A helical minibinder for a phage tail assembly protein

A protein surface that mixes hydrocarbon with charged groups poses a double problem. A binder has to cover the nonpolar parts closely, and it has to compensate any charge from which it strips water. The site considered here, on a phage tail assembly protein from Enterobacterales, is such a surface. All structures and binding effects described below are computed, not measured.

Target sequence: MSEIISEKTVTLDTPIKRGKTEIKTIVLRKPQSGALRGVRLQALMEMDVNAVMAVLPRVSTPALTAQEINEMDPADLVALSVEVVTFLLPKSATSGFLTA

Starting binder sequence: SAIENLFEMILTLFRKILVMLLNDFKEKIRKNPSPSIITEAKRATRRAEREVVSVFKKLAGPAATPAMVKRMEKIQRKESEEVVKILEKVLNQ

Here is the predicted structure of the unmutated complex.
């Protein structure tokens, strides 16, 4: 039994302010091929900051800006980064990770 | 073994996250040194520990035994403490 998980909600430790409103949660969706344009998949899987910074705006709702990502609470950046990487690991790829 | 290879790969991921955090927090200290940065760093490293263990459990499924998870957590805590100590030294220069 497998489930397709296409969205994941992350609660921010430090809400992001946009004028009068605050962003307290970010919904991340599974990156489609368009969201990965110009991004090396291996770099993203290794948590390369440039790769993460390129993908997050394309898969977040509300869409995060580069400035917001650069200034956000590092704990929140870690949570978002890990979830993005986890989307790219389908169940069949788990067996691939376990082979030498 | 295959599960041990995955364990080491996940720890490598964790270490890359620690380097990212170390660099971010060094820059924060450079711009505005404050003791609160150490509290933030401790919280961020604890978040990283939890998120990475979650990834390990997801990828390994039942093969991620409680003993393996505990071993990973012990290694992570030690390495996080080392990062915090480096930042404390940088803050107190």
């Amino acid at each position: 039994m497998s489930e397709i998980i296409s969205e994941k909600t992350v609660t921010l430790d430090t809400p992001i302010k946009r004028g009068k409103t605050e962003i307290k949660t970010i919904v991340l969706r599974k990156p489609q091929s368009g969201a990965l344009r110009g991004v090396r998949l291996q770099a993203l899987m290794e948590m390369d900051v440039n790769a993460v910074m390129a993908v997050l705006p394309r898969v977040s709702t509300p869409a995060l800006t580069a400035q917001e990502i650069n200034e956000m609470d590092p704990a929140d950046l870690v949570a978002l980064s890990v979830e993005v990487v986890t989307f790219l690991l389908p169940k069949s790829a788990t067996s691939g990770f376990l082979t030498a | 073994s295959a599960i041990e290879n995955l364990f080491e790969m996940i720890l490598t991921l964790f270490r890359k996250i620690l380097v990212m955090l170390l660099n971010d927090f060094k820059e924060k200290i450079r711009k505005n040194p404050s003791p609160s940065i150490i509290t933030e760093a401790k919280r961020a490293t604890r978040r990283a520990e939890r998120e990475v263990v979650s990834v390990f459990k997801k990828l390994a499924g039942p093969a991620a035994t409680p003993a393996m998870v505990k071993r990973m957590e012990k290694i992570q805590r030690k390495e996080s403490e080392e990062v915090v100590k480096i930042l404390e030294k940088v803050l107190n220069q």

The 93-residue binder meets the target with two helices. The first lies against a mostly nonpolar stretch that includes target Met47, Val49, Pro74, Val78 and Phe97. The second faces target Ala75, Ala79 and Val82, along with the charged Lys8, Asp13, Asp73, Asp76 and Glu83. Each mutant is made from the best design so far and compared with it.

1. Arg47 to Leu is flagged for a predicted loss of affinity. This arginine, on the binder's second helix, forms salt bridges with target Asp13 and Asp76 and rests against Ala75. Leucine cannot pair with a carboxylate, which may explain why the mutant has no reliably modelled binding mode. Arginine stays.

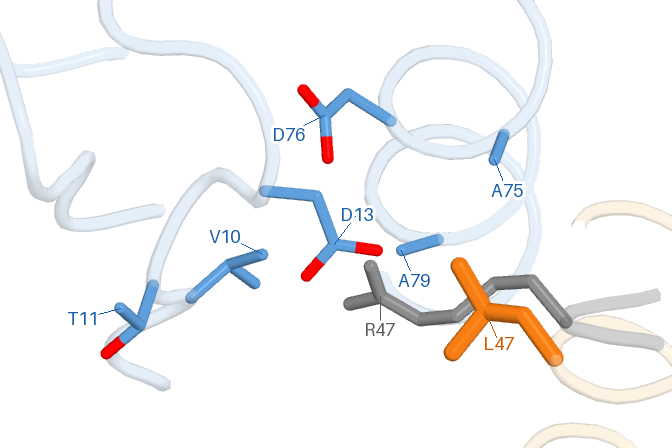
Binder Arg47 to Leu near target Asp13, Ala75 and Asp76, with the old side chain in gray, the new one in orange and target residues in blue. Each close-up shows one of several predicted models, with close polar atoms joined by dashes; some don't hold up in repeat predictions, and the text doesn't count them.

2. For the Glu51 to Trp mutant, predicted affinity falls. Glu51, a turn farther along the second helix, lies against target Ala79 and Val82, close to the like charge of Glu83. Tryptophan removes that repulsion, but its indole may be too bulky for the space. The complex becomes uncertain, and glutamate is retained.

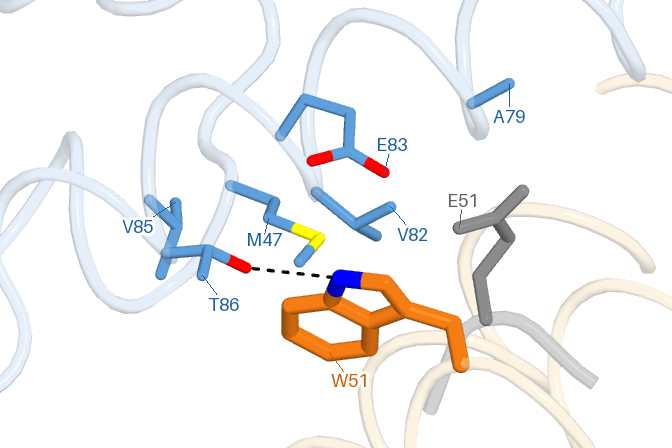
Binder Glu51 to Trp, with target Ala79, Val82 and Glu83.

3. With Arg47 changed to Pro, computed affinity worsens. Proline offers no charge to target Asp13 and Asp76, and it lacks the amide hydrogen that a helix uses for backbone bonding. Either defect could matter, but no dependable structure emerges to distinguish them. The mutation is dropped.

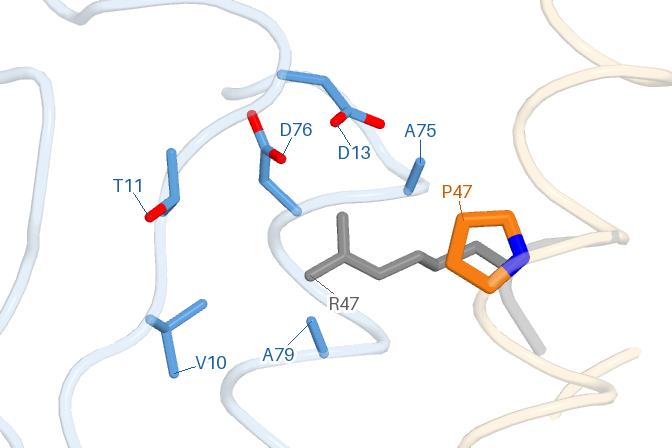
Binder Arg47 to Pro, laid onto the earlier design's pose beside target Asp13, Ala75 and Asp76.

4. Glu51 to Phe brings an expected loss of affinity. A phenyl ring might seem a good partner for target Ala79 and Val82, yet the mutant cannot be placed with confidence. As with tryptophan, a rigid ring may fit poorly where the slender glutamate lies. The starting design stands.

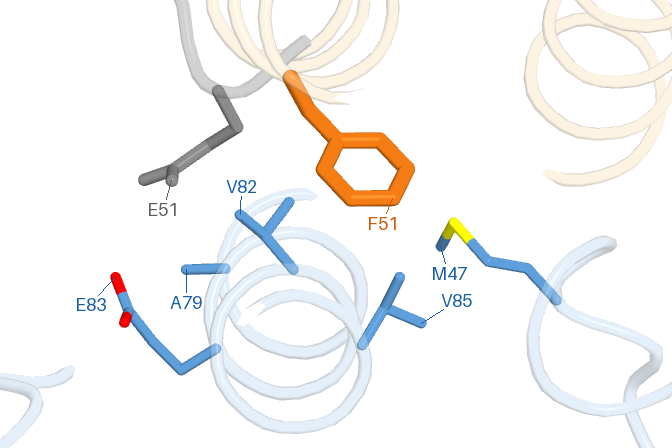
Binder Glu51 to Phe, with target Ala79, Val82 and Glu83.

5. For the Arg47 to Asp mutant, modelled affinity drops. A short, negative side chain replaces the long, positive one that reaches target Asp13 and Asp76, probably turning attraction into repulsion. Its contacts remain unresolved, and arginine is kept.

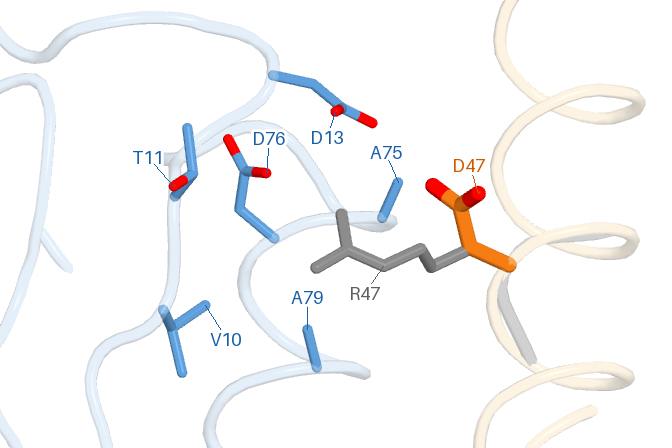
Binder Arg47 to Asp, laid onto the earlier design's pose beside target Asp13 and Asp76.

6. With Lys58 changed to Arg, predicted affinity improves greatly. The lysine, on the second helix, sits near the like charge of target Lys8. Arginine has the same neighbour but adds a salt bridge to target Glu83, a plausible source of the gain. Elsewhere, binder Met9 now meets target Leu89 and Ala93, and binder Ile17 reaches target Val82, while binder Leu59 leaves target Leu89. Arg58 is carried forward.

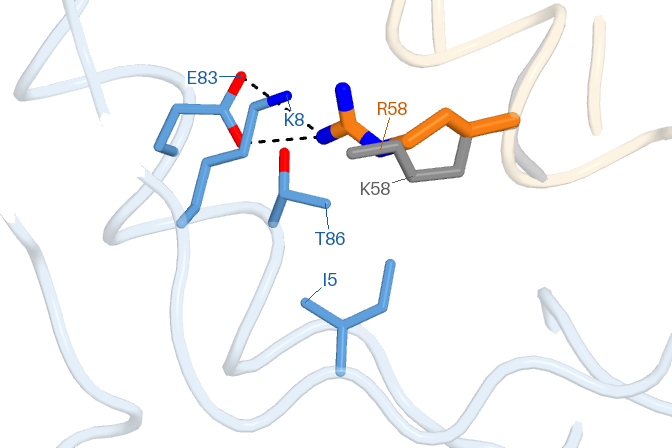
Binder Lys58 to Arg near target Lys8 and Glu83, with the old binder laid onto the new pose.

7. Glu51 to Tyr is flagged for a large predicted loss of affinity. Tyrosine carries a polar hydroxyl, but it still brings an aromatic ring to the space beside target Ala79 and Val82. No trustworthy arrangement is found, so crowding is only an inference. Glutamate stays.

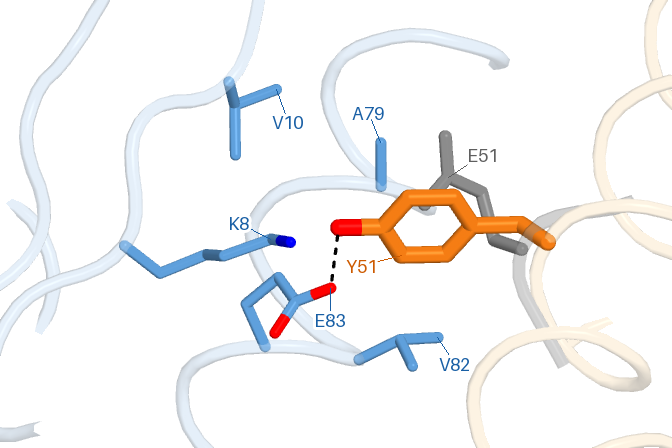
Binder Glu51 to Tyr, with target Lys8, Ala79, Val82 and Glu83.

8. For the Pro33 to His mutant, computed affinity stays about level. The position lies in a binder loop, where neither residue makes lasting contact with the target, so the new chemistry appears to have nothing to act on. Proline is kept.

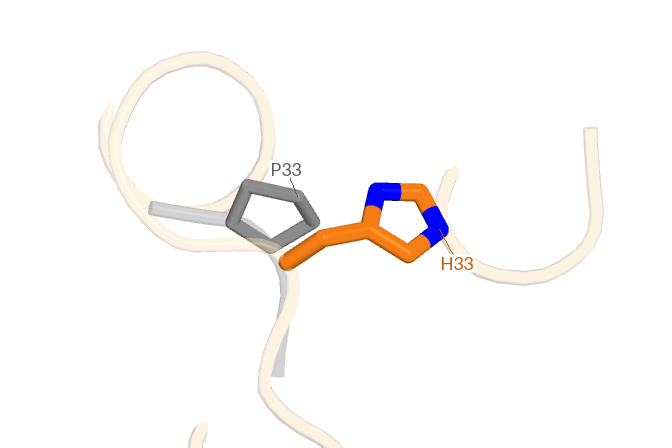
Binder Pro33 to His, with no target residue near enough to be drawn.

9. With Ala48 changed to Ile, expected affinity worsens sharply. The alanine, on the second helix, only grazes target Val78. Such light contact need not mean spare room: a branched isoleucine may hold the helix away from the target, and the mutant has no well-defined bound position. Alanine remains.

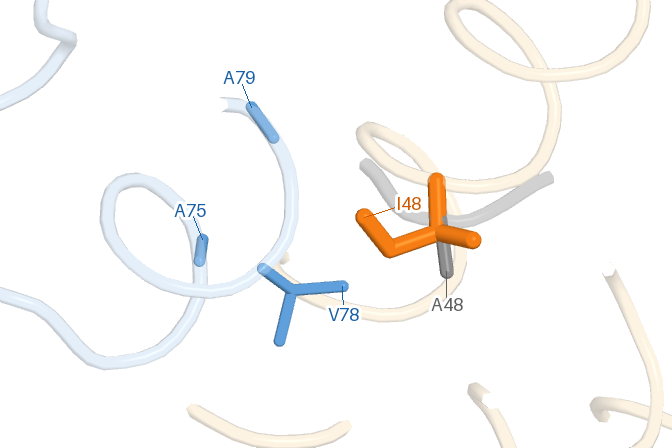
Binder Ala48 to Ile, with target Ala75, Val78 and Ala79.

10. Arg47 to Lys brings a predicted loss of affinity. Lysine preserves the salt bridge to target Asp13 and the contact with Ala75, but gives up the bridge to Asp76 and a hydrogen bond to the backbone of Thr11. In this design the shorter side chain seems to engage the acidic pair less fully. Arginine is retained.

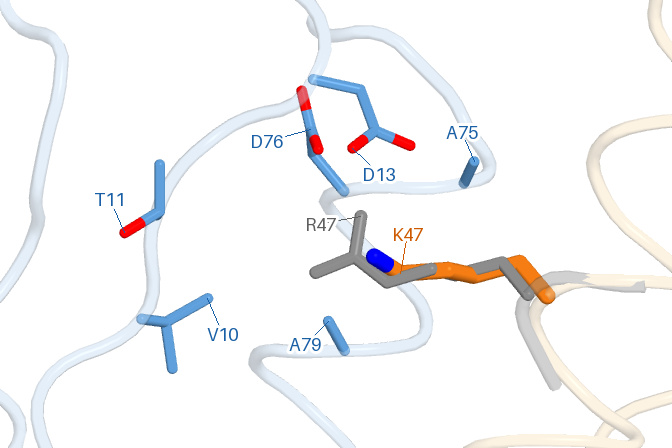
Binder Arg47 to Lys, with target Thr11, Asp13, Ala75 and Asp76.

11. For the Val55 to Tyr mutant, modelled affinity falls steeply. The compact valine on the second helix sits against target Thr86. A phenol ring probably overfills this junction, although the mutant complex is too uncertain to show it. Valine stays.

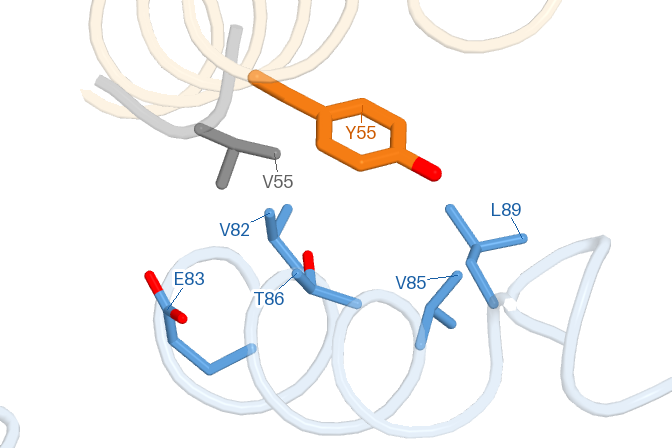
Binder Val55 to Tyr, with target Val82, Thr86 and Leu89.

12. With Asp24 changed to Ile, computed affinity improves. The aspartate, on the first helix, makes only glancing contact with target Pro74, whereas isoleucine settles against the ring. Binder Met20 also gains contact with target Val78. Hydrocarbon likely suits this nonpolar spot better than a carboxylate that is costly to dehydrate. Ile24 is carried forward with Arg58.

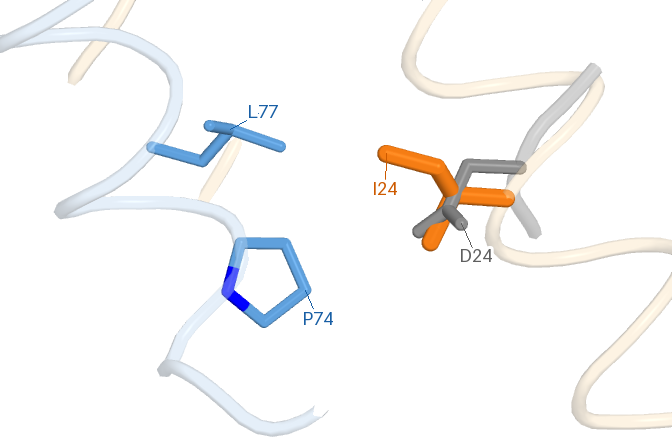
Binder Asp24 to Ile, with target Pro74 and Leu77.

13. Lys28 to Val is predicted to make little difference to affinity. The lysine, on the first helix, leans on target Pro74. Valine has no persistent partner, and binder Ile24 also loses its hold on that proline. The contacts do not explain why these losses are tolerated. Lysine is kept.

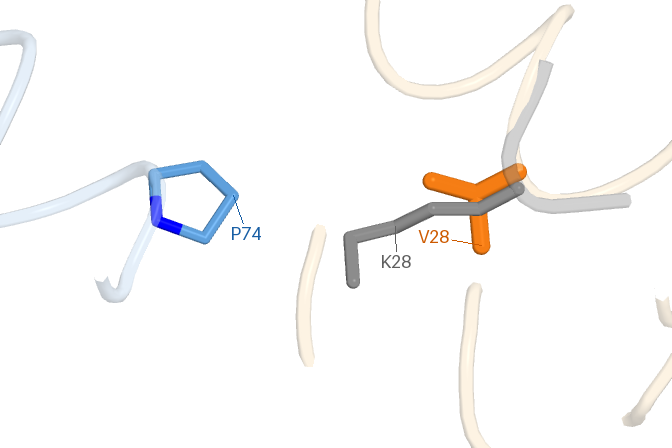
Binder Lys28 to Val, with target Pro74.

14. For the Leu13 to Ala mutant, expected affinity declines. Leucine reaches from the first helix to target Met47, and alanine falls short. Binder Ile24 picks up target Val49, but this apparently does not repay the lost nonpolar contact. Leucine remains.

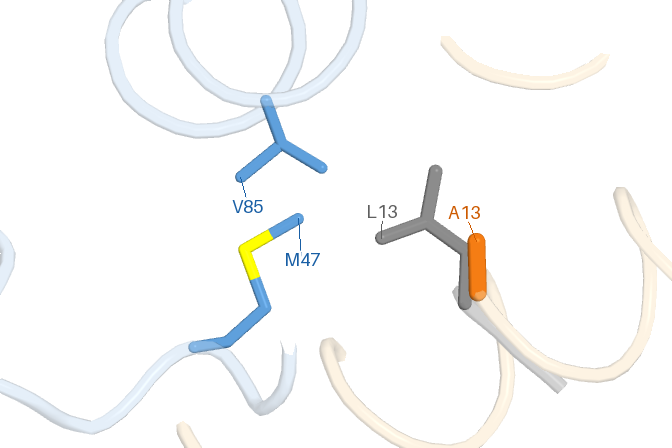
Binder Leu13 to Ala, with target Met47 and Val85.

15. With Ile24 changed to Phe, predicted affinity worsens. Phenylalanine still lies against target Pro74, but binder Met20 parts from target Val78. Nonpolar character alone thus seems insufficient, and the larger ring may disturb the packing nearby. Isoleucine stays.

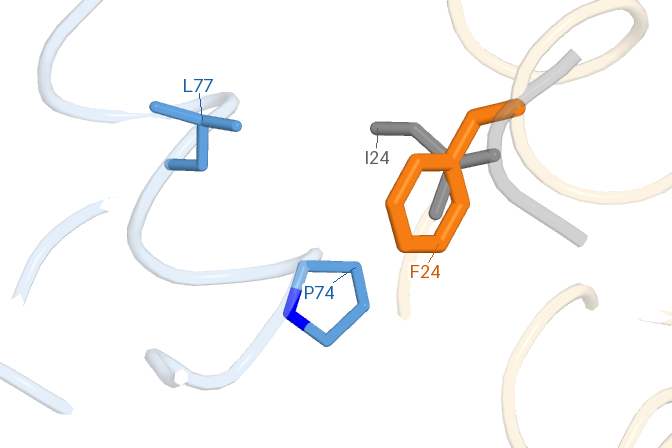
Binder Ile24 to Phe, with target Pro74 and Leu77.

16. Glu51 to Tyr, now in the design carrying Ile24, is flagged for a large computed loss of affinity. Glutamate here touches target Ala79, while tyrosine also meets Val82 and Glu83 and hydrogen-bonds to the latter. Binder Arg47 gains packing against target Asp13, but binder Met20 and Ala44 lose target Val78 and Pro74, respectively. The ring may win local contacts at the expense of the overall fit, and it is not adopted.

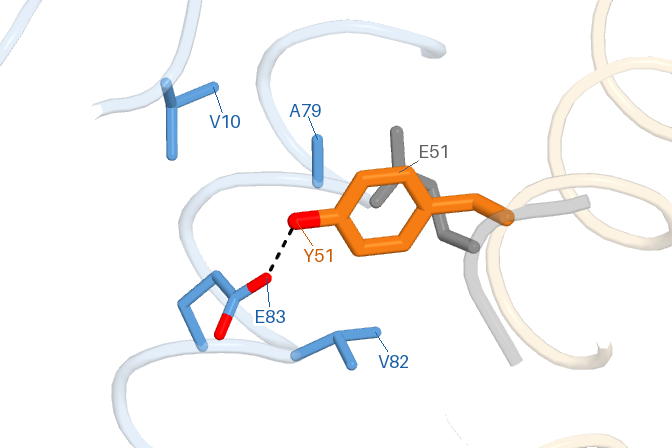
Binder Glu51 to Tyr, with target Val10, Ala79, Val82 and Glu83.

17. For the Ile17 to Ala mutant, predicted affinity rises. The isoleucine, on the first helix, contacts target Met47, Val78 and Val82, and alanine keeps only Met47. Binder Lys16 and Ala44 also lose target Met47 and Pro74, respectively. Binder Met20, however, now reaches target Val52, Leu77 and Ser81, which suggests that a smaller neighbour lets it seat more deeply. Ala17 is carried forward.

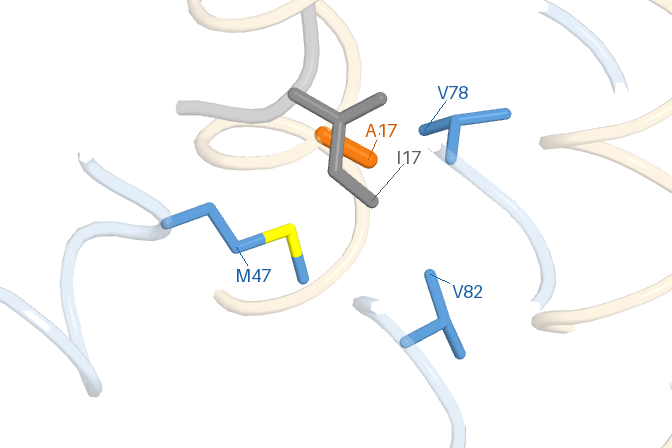
Binder Ile17 to Ala, with target Met47, Val78 and Val82.

18. With Arg47 changed to Lys in the design carrying Ala17, modelled affinity is about maintained. Lysine loses the hydrogen bond to the backbone of target Thr11, but this time it bridges Asp76 as well as Asp13 and keeps contact with Ala75 and Ala79. Engaging the acidic pair therefore seems to matter more than which cation does it. Arginine is kept.

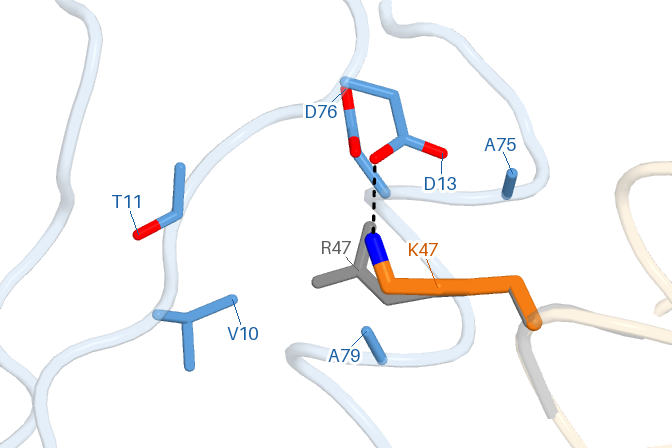
Binder Arg47 to Lys, with target Thr11, Asp13, Asp76 and Ala79.

The best design overall combines Lys58 to Arg, Asp24 to Ile and Ile17 to Ala. It is predicted to bind far better than the start, and its interface is modelled with confidence.

Final binder sequence: SAIENLFEMILTLFRKALVMLLNIFKEKIRKNPSPSIITEAKRATRRAEREVVSVFKRLAGPAATPAMVKRMEKIQRKESEEVVKILEKVLNQ

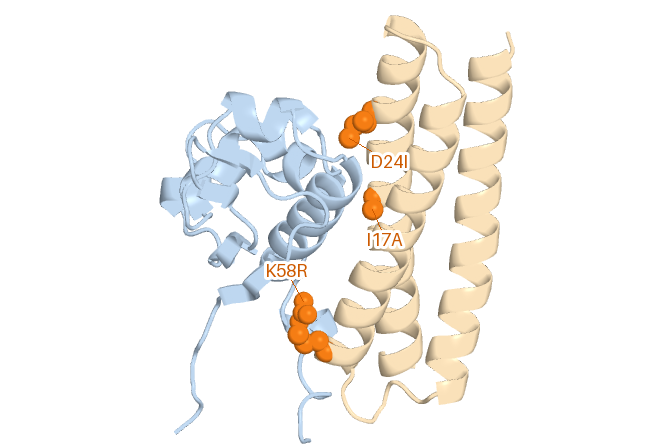
The whole final complex, with the target in pale blue, the binder in pale orange and the side chains that differ from the start as orange spheres.

On the binder's first helix, the predictions favor nonpolar side chains of well-matched size. Leu13 covers target Met47 and Val85, and Met20 nestles among target Met47, Val49, Val52, Leu77, Val78 and Ser81, apparently helped by a small residue at binder position 17. At position 24, isoleucine suits target Pro74 better than aspartate or phenylalanine does. Binder Leu21 and Phe25 also meet that proline, and binder Ala2, Ile3 and Leu6 gather around target Phe97, though no mutant tests these positions.

On the second helix, the predictions favor long cations that reach the target's carboxylates. Position 47 should pair with target Asp13 and Asp76, which arginine does more consistently than lysine, and arginine at position 58 pairs with target Glu83. The untested binder Arg43 adds bridges to target Asp13 and Asp73. In between, the modest side chains of binder Ala48, Glu51 and Val55 are preferred to every larger replacement tried. The changes to avoid are added bulk at those positions, loss of the positive charge at position 47, and trimming Leu13 to alanine.